# Nanobody mutations at the surface of archaeal elongation factor 1-beta

A phenylalanine in a loop was the most distinctive residue of the site on the target, archaeal elongation factor 1-beta. All structures and binding outcomes described here were estimated by computation, and none was measured.

Target sequence: MGRVLVTLKILPDGVESNLDELTEKLKNLDVGKFNSIEKEPIAFGLVALKPSYVVEDSGGVSDLLEEKAREIAGVKAAEVVDATLV

Starting nanobody (VHH): QVQLQESGGGLVQAGGSLRLSCAASGSTFGIFAMGWYRQAPGKEREFVAAIFESGETQYADSVKGRFTISRDNAKNTVYLQMNSLKPEDTAVYYCAVLIVDNGPHFYWGQGTQVTVSS

In silico complex, binder last:
């Protein structure tokens, strides 16, 4: 069973979102092992968060990550943007 | 695909006012924010103002108190009321839209020239 490094792109629902608080919630998702998180400025003062997680290469794990991320208050959108075997 | 049509630019004397309009058409589902950037000759394009789907607004410090952004959701149209114009406001003003569908997609208009004479 291989492992995959999955990276999400998380859009906060506003420029006033507490990015530190959101970061802590993203580190504590109950899916795989948190690896790293980066900030990516987008537009209009919005900053996306790009957390990555090491997960087992099994079906549906990327969808589960997206679902768990979308459940966090203050998240407007969440999607997988990269998945790399490790 | 989204099309943005700006209007309302022109020549105005310092201290005057202009109202810019921008209508979005095409695949306008998921508009999260609409707003304006501007670019003066020899300078980088800079943020001016934005209005979010929530109704929240953001302004660059250089325009606060002088410019007001608003939107008409039924028409997918954003407006920029520019008062107390200064020569430093001279620029091409670009309408911009942030659409969130599967991820953020950013679209620009062709721009409208605003020239403020002293």

Numbering ran sequentially along each chain, without an antibody scheme. The target's loop phenylalanine, Phe44, was surrounded by binder residues Ala33, Tyr37, Phe47, Ala50, Ala96, Leu98 and Phe106. Each trial mutated the best nanobody so far, the template, and was compared with it.

## Trial 1: F52G + G103S

Binder Phe52 in CDR2 lay against target Val15 and Leu46, while Gly103 in CDR3 grazed target Glu79. The variant was inferior by the score and was discarded. It could not be placed reliably, so contacts offered no explanation.

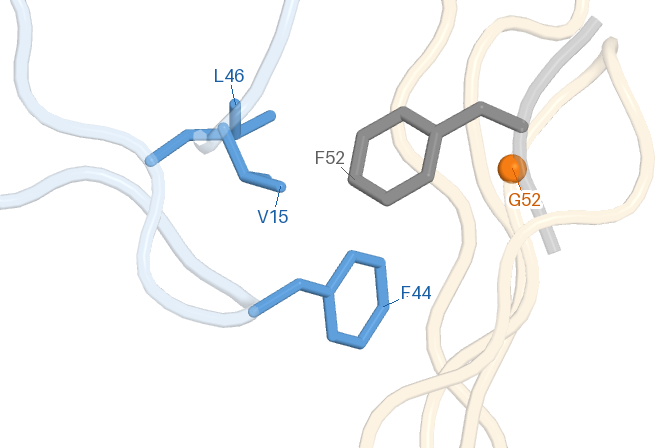
F52G near target Val15, Phe44 and Leu46, with the old side chain gray, the new orange and target residues blue. These views use one predicted model apiece and draw its polar contacts as dashes; the text counts only contacts that most of the models share.

## Trial 2: F106L

Phe106 in CDR3 contacted target Ala43 and Phe44. Leucine was predicted to strengthen binding and entered the template. It retained only the Ala43 contact, while binder Leu98 gained target Ile42. The smaller side chain may have let CDR3 settle more favorably.

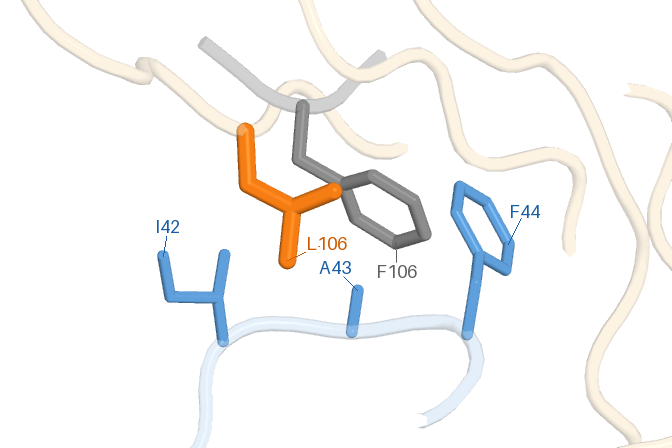
F106L beside target Ile42, Ala43 and Phe44.

## Trial 3: A50I + F52V + P104E

In CDR2, Ala50 touched target Phe44, and Phe52 touched target Val15 and Leu46; Pro104 in CDR3 met target Lys9, Leu11 and Ile42. The score was essentially unchanged, and the template stayed. Ile50 reached Val15, Phe44 and Leu46, and Glu104 formed a salt bridge with Lys9, but Val52 made only glancing contacts. Gains and losses may have cancelled.

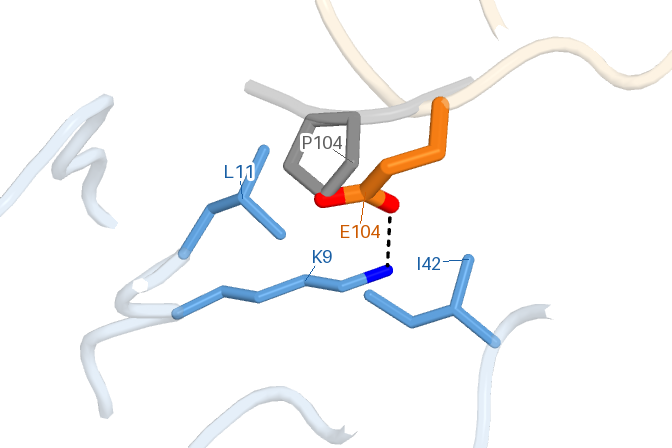
P104E with target Lys9, Leu11 and Ile42.

## Trial 4: L98F

Leu98 in CDR3 rested on target Ile42 and Phe44. Phenylalanine was predicted to weaken binding greatly. The ring additionally reached target Leu11 and Leu46, but binder Gly103 lost its backbone hydrogen bond to target Glu79, and binder Pro104 left Ile42. The extra bulk probably displaced the loop.

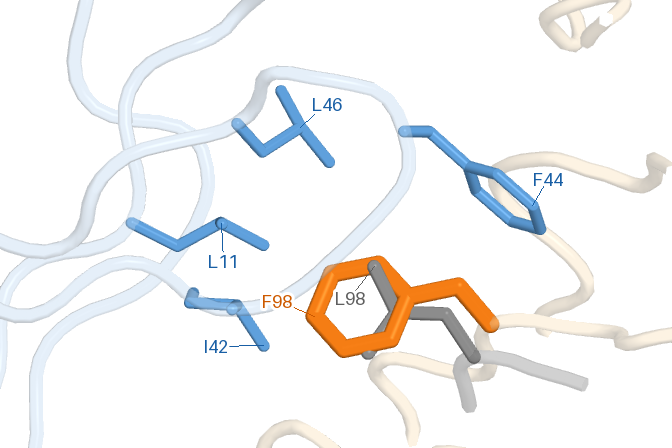
L98F among target Leu11, Ile42, Phe44 and Leu46.

## Trial 5: F32L + L98F

Phe32 in CDR1 contacted target Leu46 and Lys76, and binder Leu98 contacted target Ile42 and Phe44. This pair was far inferior by the score. No dependable complex emerged, and because L98F had fared badly alone, the effect of F32L remained unknown.

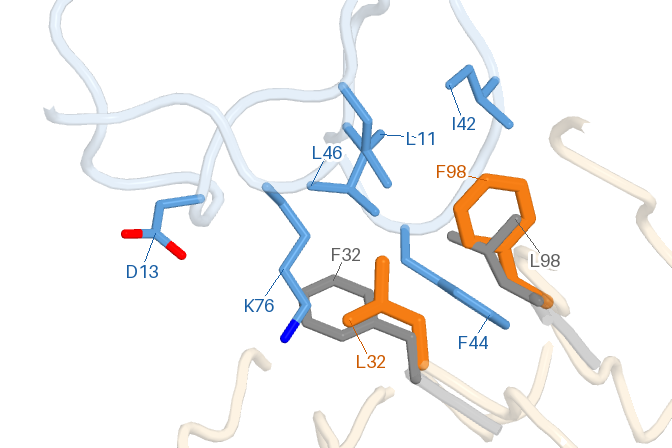
F32L and L98F near target Ile42, Phe44, Leu46 and Lys76.

## Trial 6: A96G

Ala96, at the base of CDR3, touched target Phe44. Glycine was expected neither to help nor to hurt, and was not retained. It only brushed the ring, while binder Val100 gained target Lys76, suggesting that the methyl group was dispensable or its loss offset.

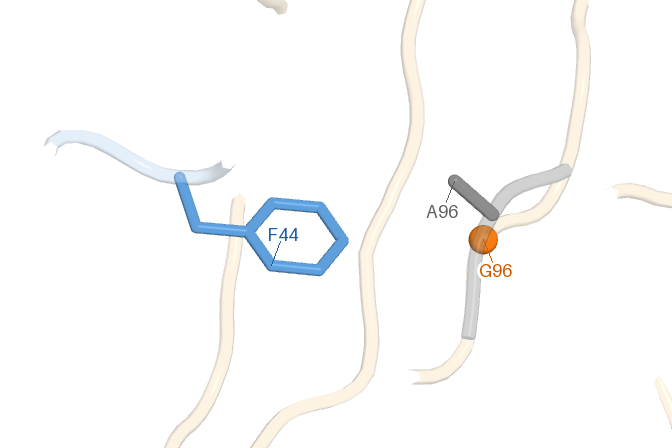
A96G next to target Phe44.

## Trial 7: A33V + P104I

Ala33 in CDR1 bordered target Phe44, and binder Pro104 lay on target Lys9, Leu11 and Ile42. Superior by the score, this variant became the template. Val33 stayed on Phe44; Ile104 contacted target Lys9, Leu11 and Ala77 and made a backbone hydrogen bond to target Glu79, replacing that from binder Gly103. Larger aliphatic groups plausibly fitted these surfaces better, although neither mutation was tested alone.

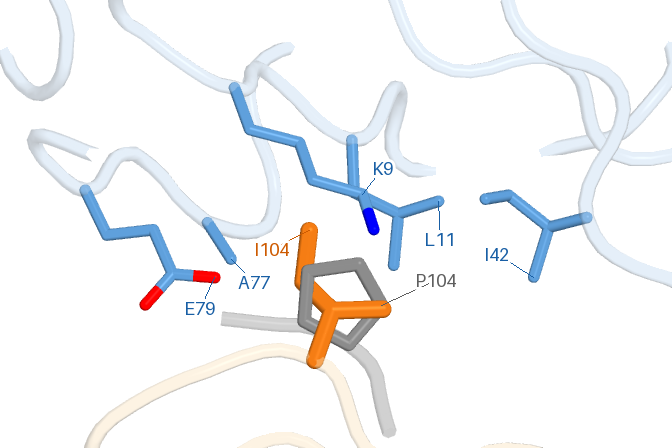
P104I with target Lys9, Leu11, Ile42, Ala77 and Glu79.

## Trial 8: F52V + Q58Y + L106Y

Binder Phe52 covered target Val15 and Leu46, Gln58 in CDR2 skimmed target Val15 and Phe44, and binder Leu106 touched target Ala43. The combination was expected to hurt considerably. Tyr58 met target Val15 and Gly45, and Tyr106 kept Ala43, but Val52 scarcely reached the target. Binder Leu98 and Ile104 lost target Ile42 and Lys9, respectively, so a shift in CDR3 may have contributed.

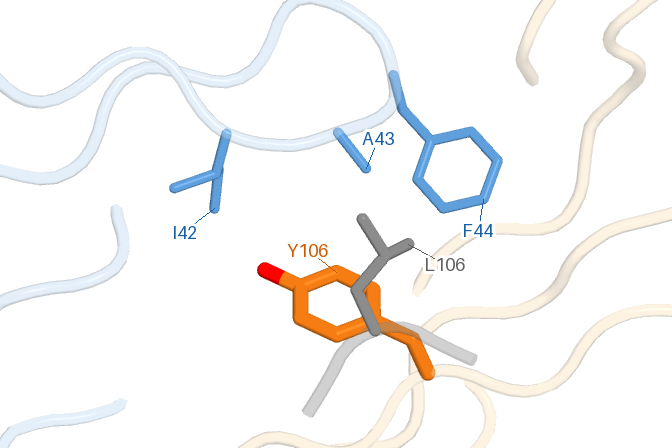
L106Y beside target Ile42, Ala43 and Phe44.

## Trial 9: Q58Y + L98I + N102G

Binder Gln58 lightly touched target Val15 and Phe44; in CDR3, Leu98 contacted target Ile42 and Phe44, and Asn102 grazed target Glu79. Together the mutations were predicted to strengthen binding, and all were carried forward. Tyr58 settled against Val15, Ile98 kept Phe44, and Gly102 remained peripheral. Better coverage of Val15 or an easier loop turn could have been responsible, but the effects were not separated.

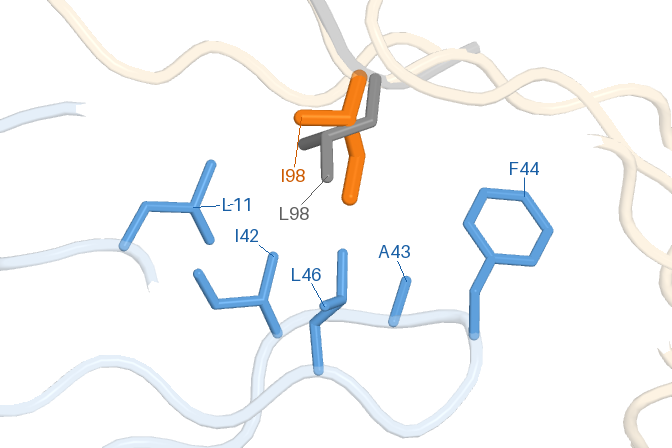
L98I among target Leu11, Ile42, Ala43, Phe44 and Leu46.

## Trial 10: V33S + G35Q

In CDR1, Val33 lay against target Phe44, which Gly35 only brushed. The variant scored as far inferior. Gln35 hydrogen-bonded to the Phe44 backbone, but Ser33 had no stable contact, and binder Tyr37 and Ala50 lost their packing against Phe44. The polar bond apparently could not replace a close nonpolar fit.

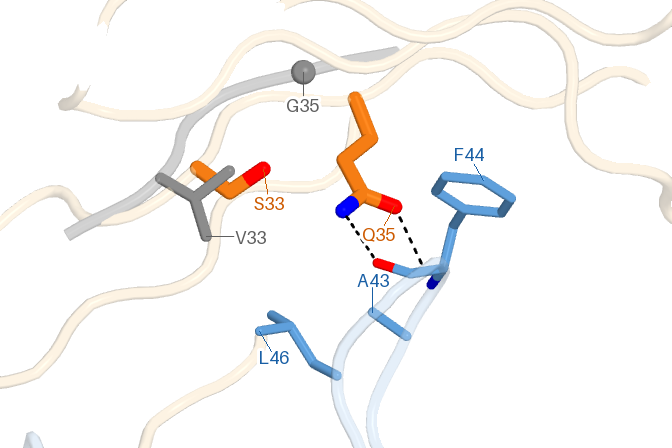
V33S and G35Q near target Ala43, Phe44 and Leu46.

## Trial 11: E53D

Glu53 in CDR2 formed a salt bridge with target Lys76. Predicted binding was about the same with aspartate, and the template kept glutamate. Asp53 preserved the bridge, suggesting that either acid could reach the flexible lysine.

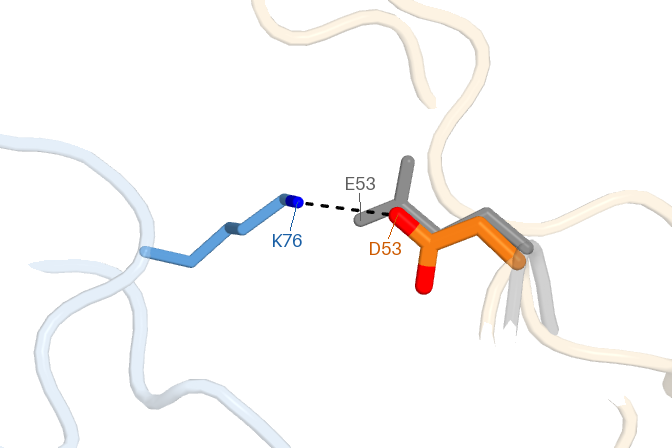
E53D next to target Lys76.

## Trial 12: F32Q + M34V + I98D

Binder Phe32 contacted target Leu11, Asp13, Leu46 and Lys76; binder Ile98 rested on target Phe44, which Met34 in CDR1 grazed. These mutations were predicted to weaken binding sharply. The binding geometry was uncertain, although placing a charge and an amide against largely nonpolar surfaces was a plausible cause.

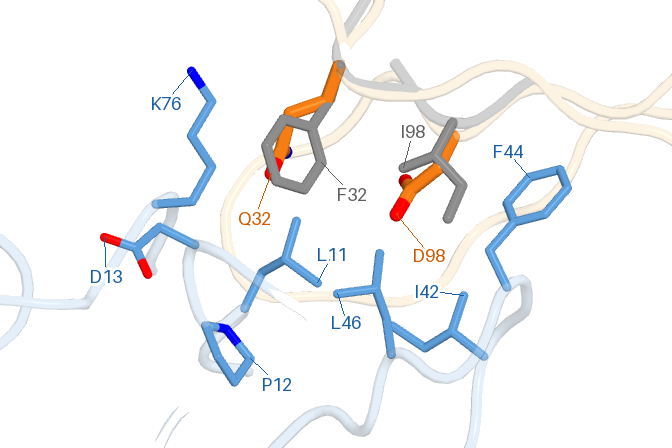
F32Q and I98D, laid onto the template's pose, near target Leu11, Phe44, Leu46 and Lys76.

## Trial 13: G35W

Binder Gly35 made marginal contact with target Phe44. Tryptophan was expected to hurt. It contacted target Ala43 and Phe44, but binder Tyr37 and Ala96 lost their packing against Phe44, and binder Phe52 left target Leu46. The indole probably crowded the pocket.

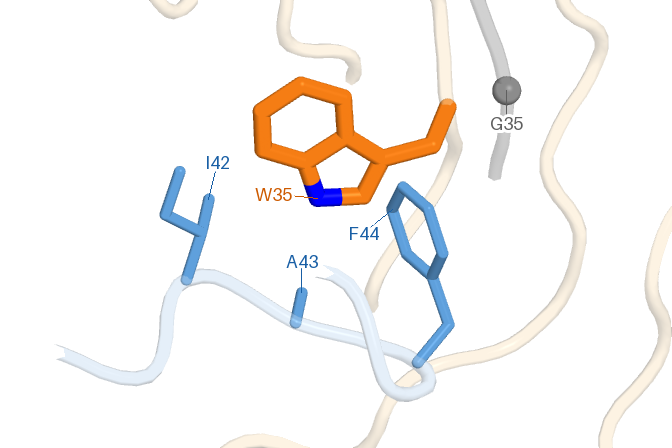
G35W beside target Ile42, Ala43 and Phe44.

## Trial 14: G35D + I104R + L106I

Binder Gly35 skimmed target Phe44, binder Ile104 engaged target Lys9, Leu11, Ala77 and Glu79, and binder Leu106 touched target Ala43. By the score, the result was far inferior. Without a trustworthy pose, burial of Asp35 and repulsion between Arg104 and Lys9 remained conjectures.

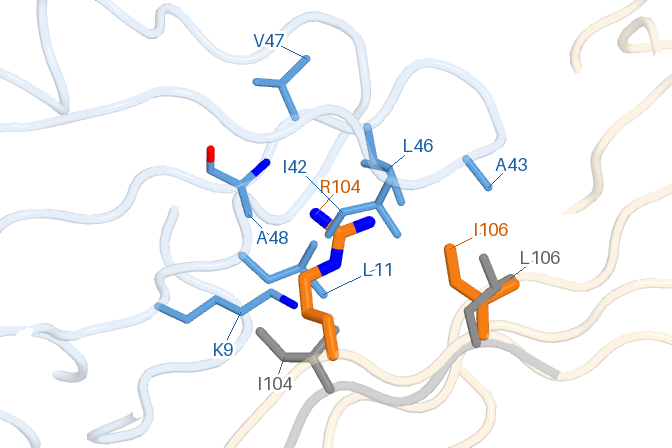
I104R and L106I, laid onto the template's pose, near target Lys9, Leu11, Ile42 and Ala43.

## Trial 15: F32M + G35I + F52L

Binder Phe32 met target Leu11, Asp13, Leu46 and Lys76, binder Gly35 grazed target Phe44, and binder Phe52 covered target Val15 and Leu46. Much weaker binding was predicted. Met32 kept only Leu11 and Lys76. Ile35 and Leu52 both contacted Phe44, while binder Tyr37 lost its hydrogen bond and packing there, suggesting a distorted pocket.

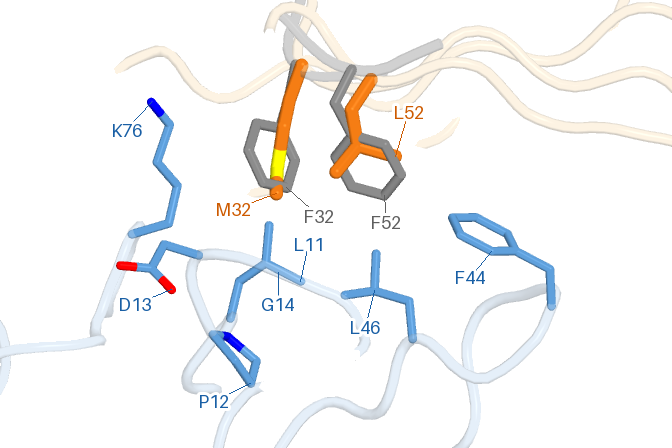
F32M and F52L with target Leu11, Asp13, Phe44, Leu46 and Lys76.

## Trial 16: G35R + A50G + E53L

Binder Gly35 and Ala50 bordered target Phe44, and binder Glu53 paired with target Lys76. The set was expected to hurt severely. No reliable contacts could be assigned, though a bulky cation in the pocket and removal of the salt bridge were possible causes.

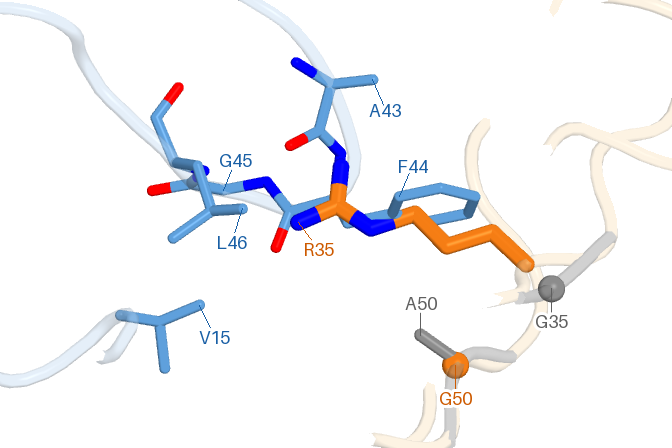
G35R and A50G, laid onto the template's pose, near target Val15, Phe44 and Leu46.

## The final design

The best design came from trial 9 and carried A33V + Q58Y + L98I + N102G + P104I + F106L. It was far superior to the starting nanobody by the score, and its interface was confidently predicted.

Final sequence: QVQLQESGGGLVQAGGSLRLSCAASGSTFGIFVMGWYRQAPGKEREFVAAIFESGETYYADSVKGRFTISRDNAKNTVYLQMNSLKPEDTAVYYCAVIIVDGGIHLYWGQGTQVTVSS

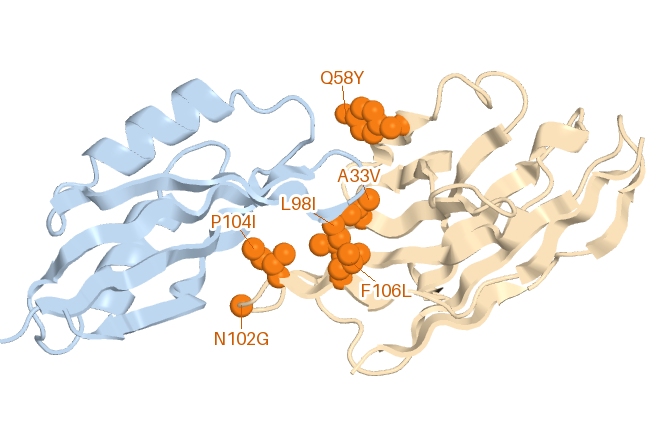
The final complex, with the target pale blue, the binder pale orange and side chains that differ from the start as orange spheres.

## What the target wanted from a binder

The predictions favored a nonpolar pocket for target Phe44, lined by binder Val33, Tyr37, Phe47, Ala50, Ala96 and Ile98, with Tyr37 hydrogen-bonding to the Phe44 backbone. Glycine suited binder position 35, and a medium aliphatic side chain suited position 98.

Around the pocket, the favored binder placed aromatic Phe32, Phe52 and Tyr58 over the target patch formed by Leu11, Val15 and Leu46, with either acid at position 53 facing target Lys76. In CDR3, aliphatic Ile104 lay on the target's strands, its backbone bonded to Glu79, and leucine was preferred to phenylalanine at position 106.

The predictions disfavored large rings at binder positions 35 and 98, even when they added contacts. Polar or charged pocket substitutions and replacements of binder Phe32 also fared poorly, although they were tested only in combinations. Added contact with target Phe44 was best avoided when it came at the expense of the residues already surrounding it.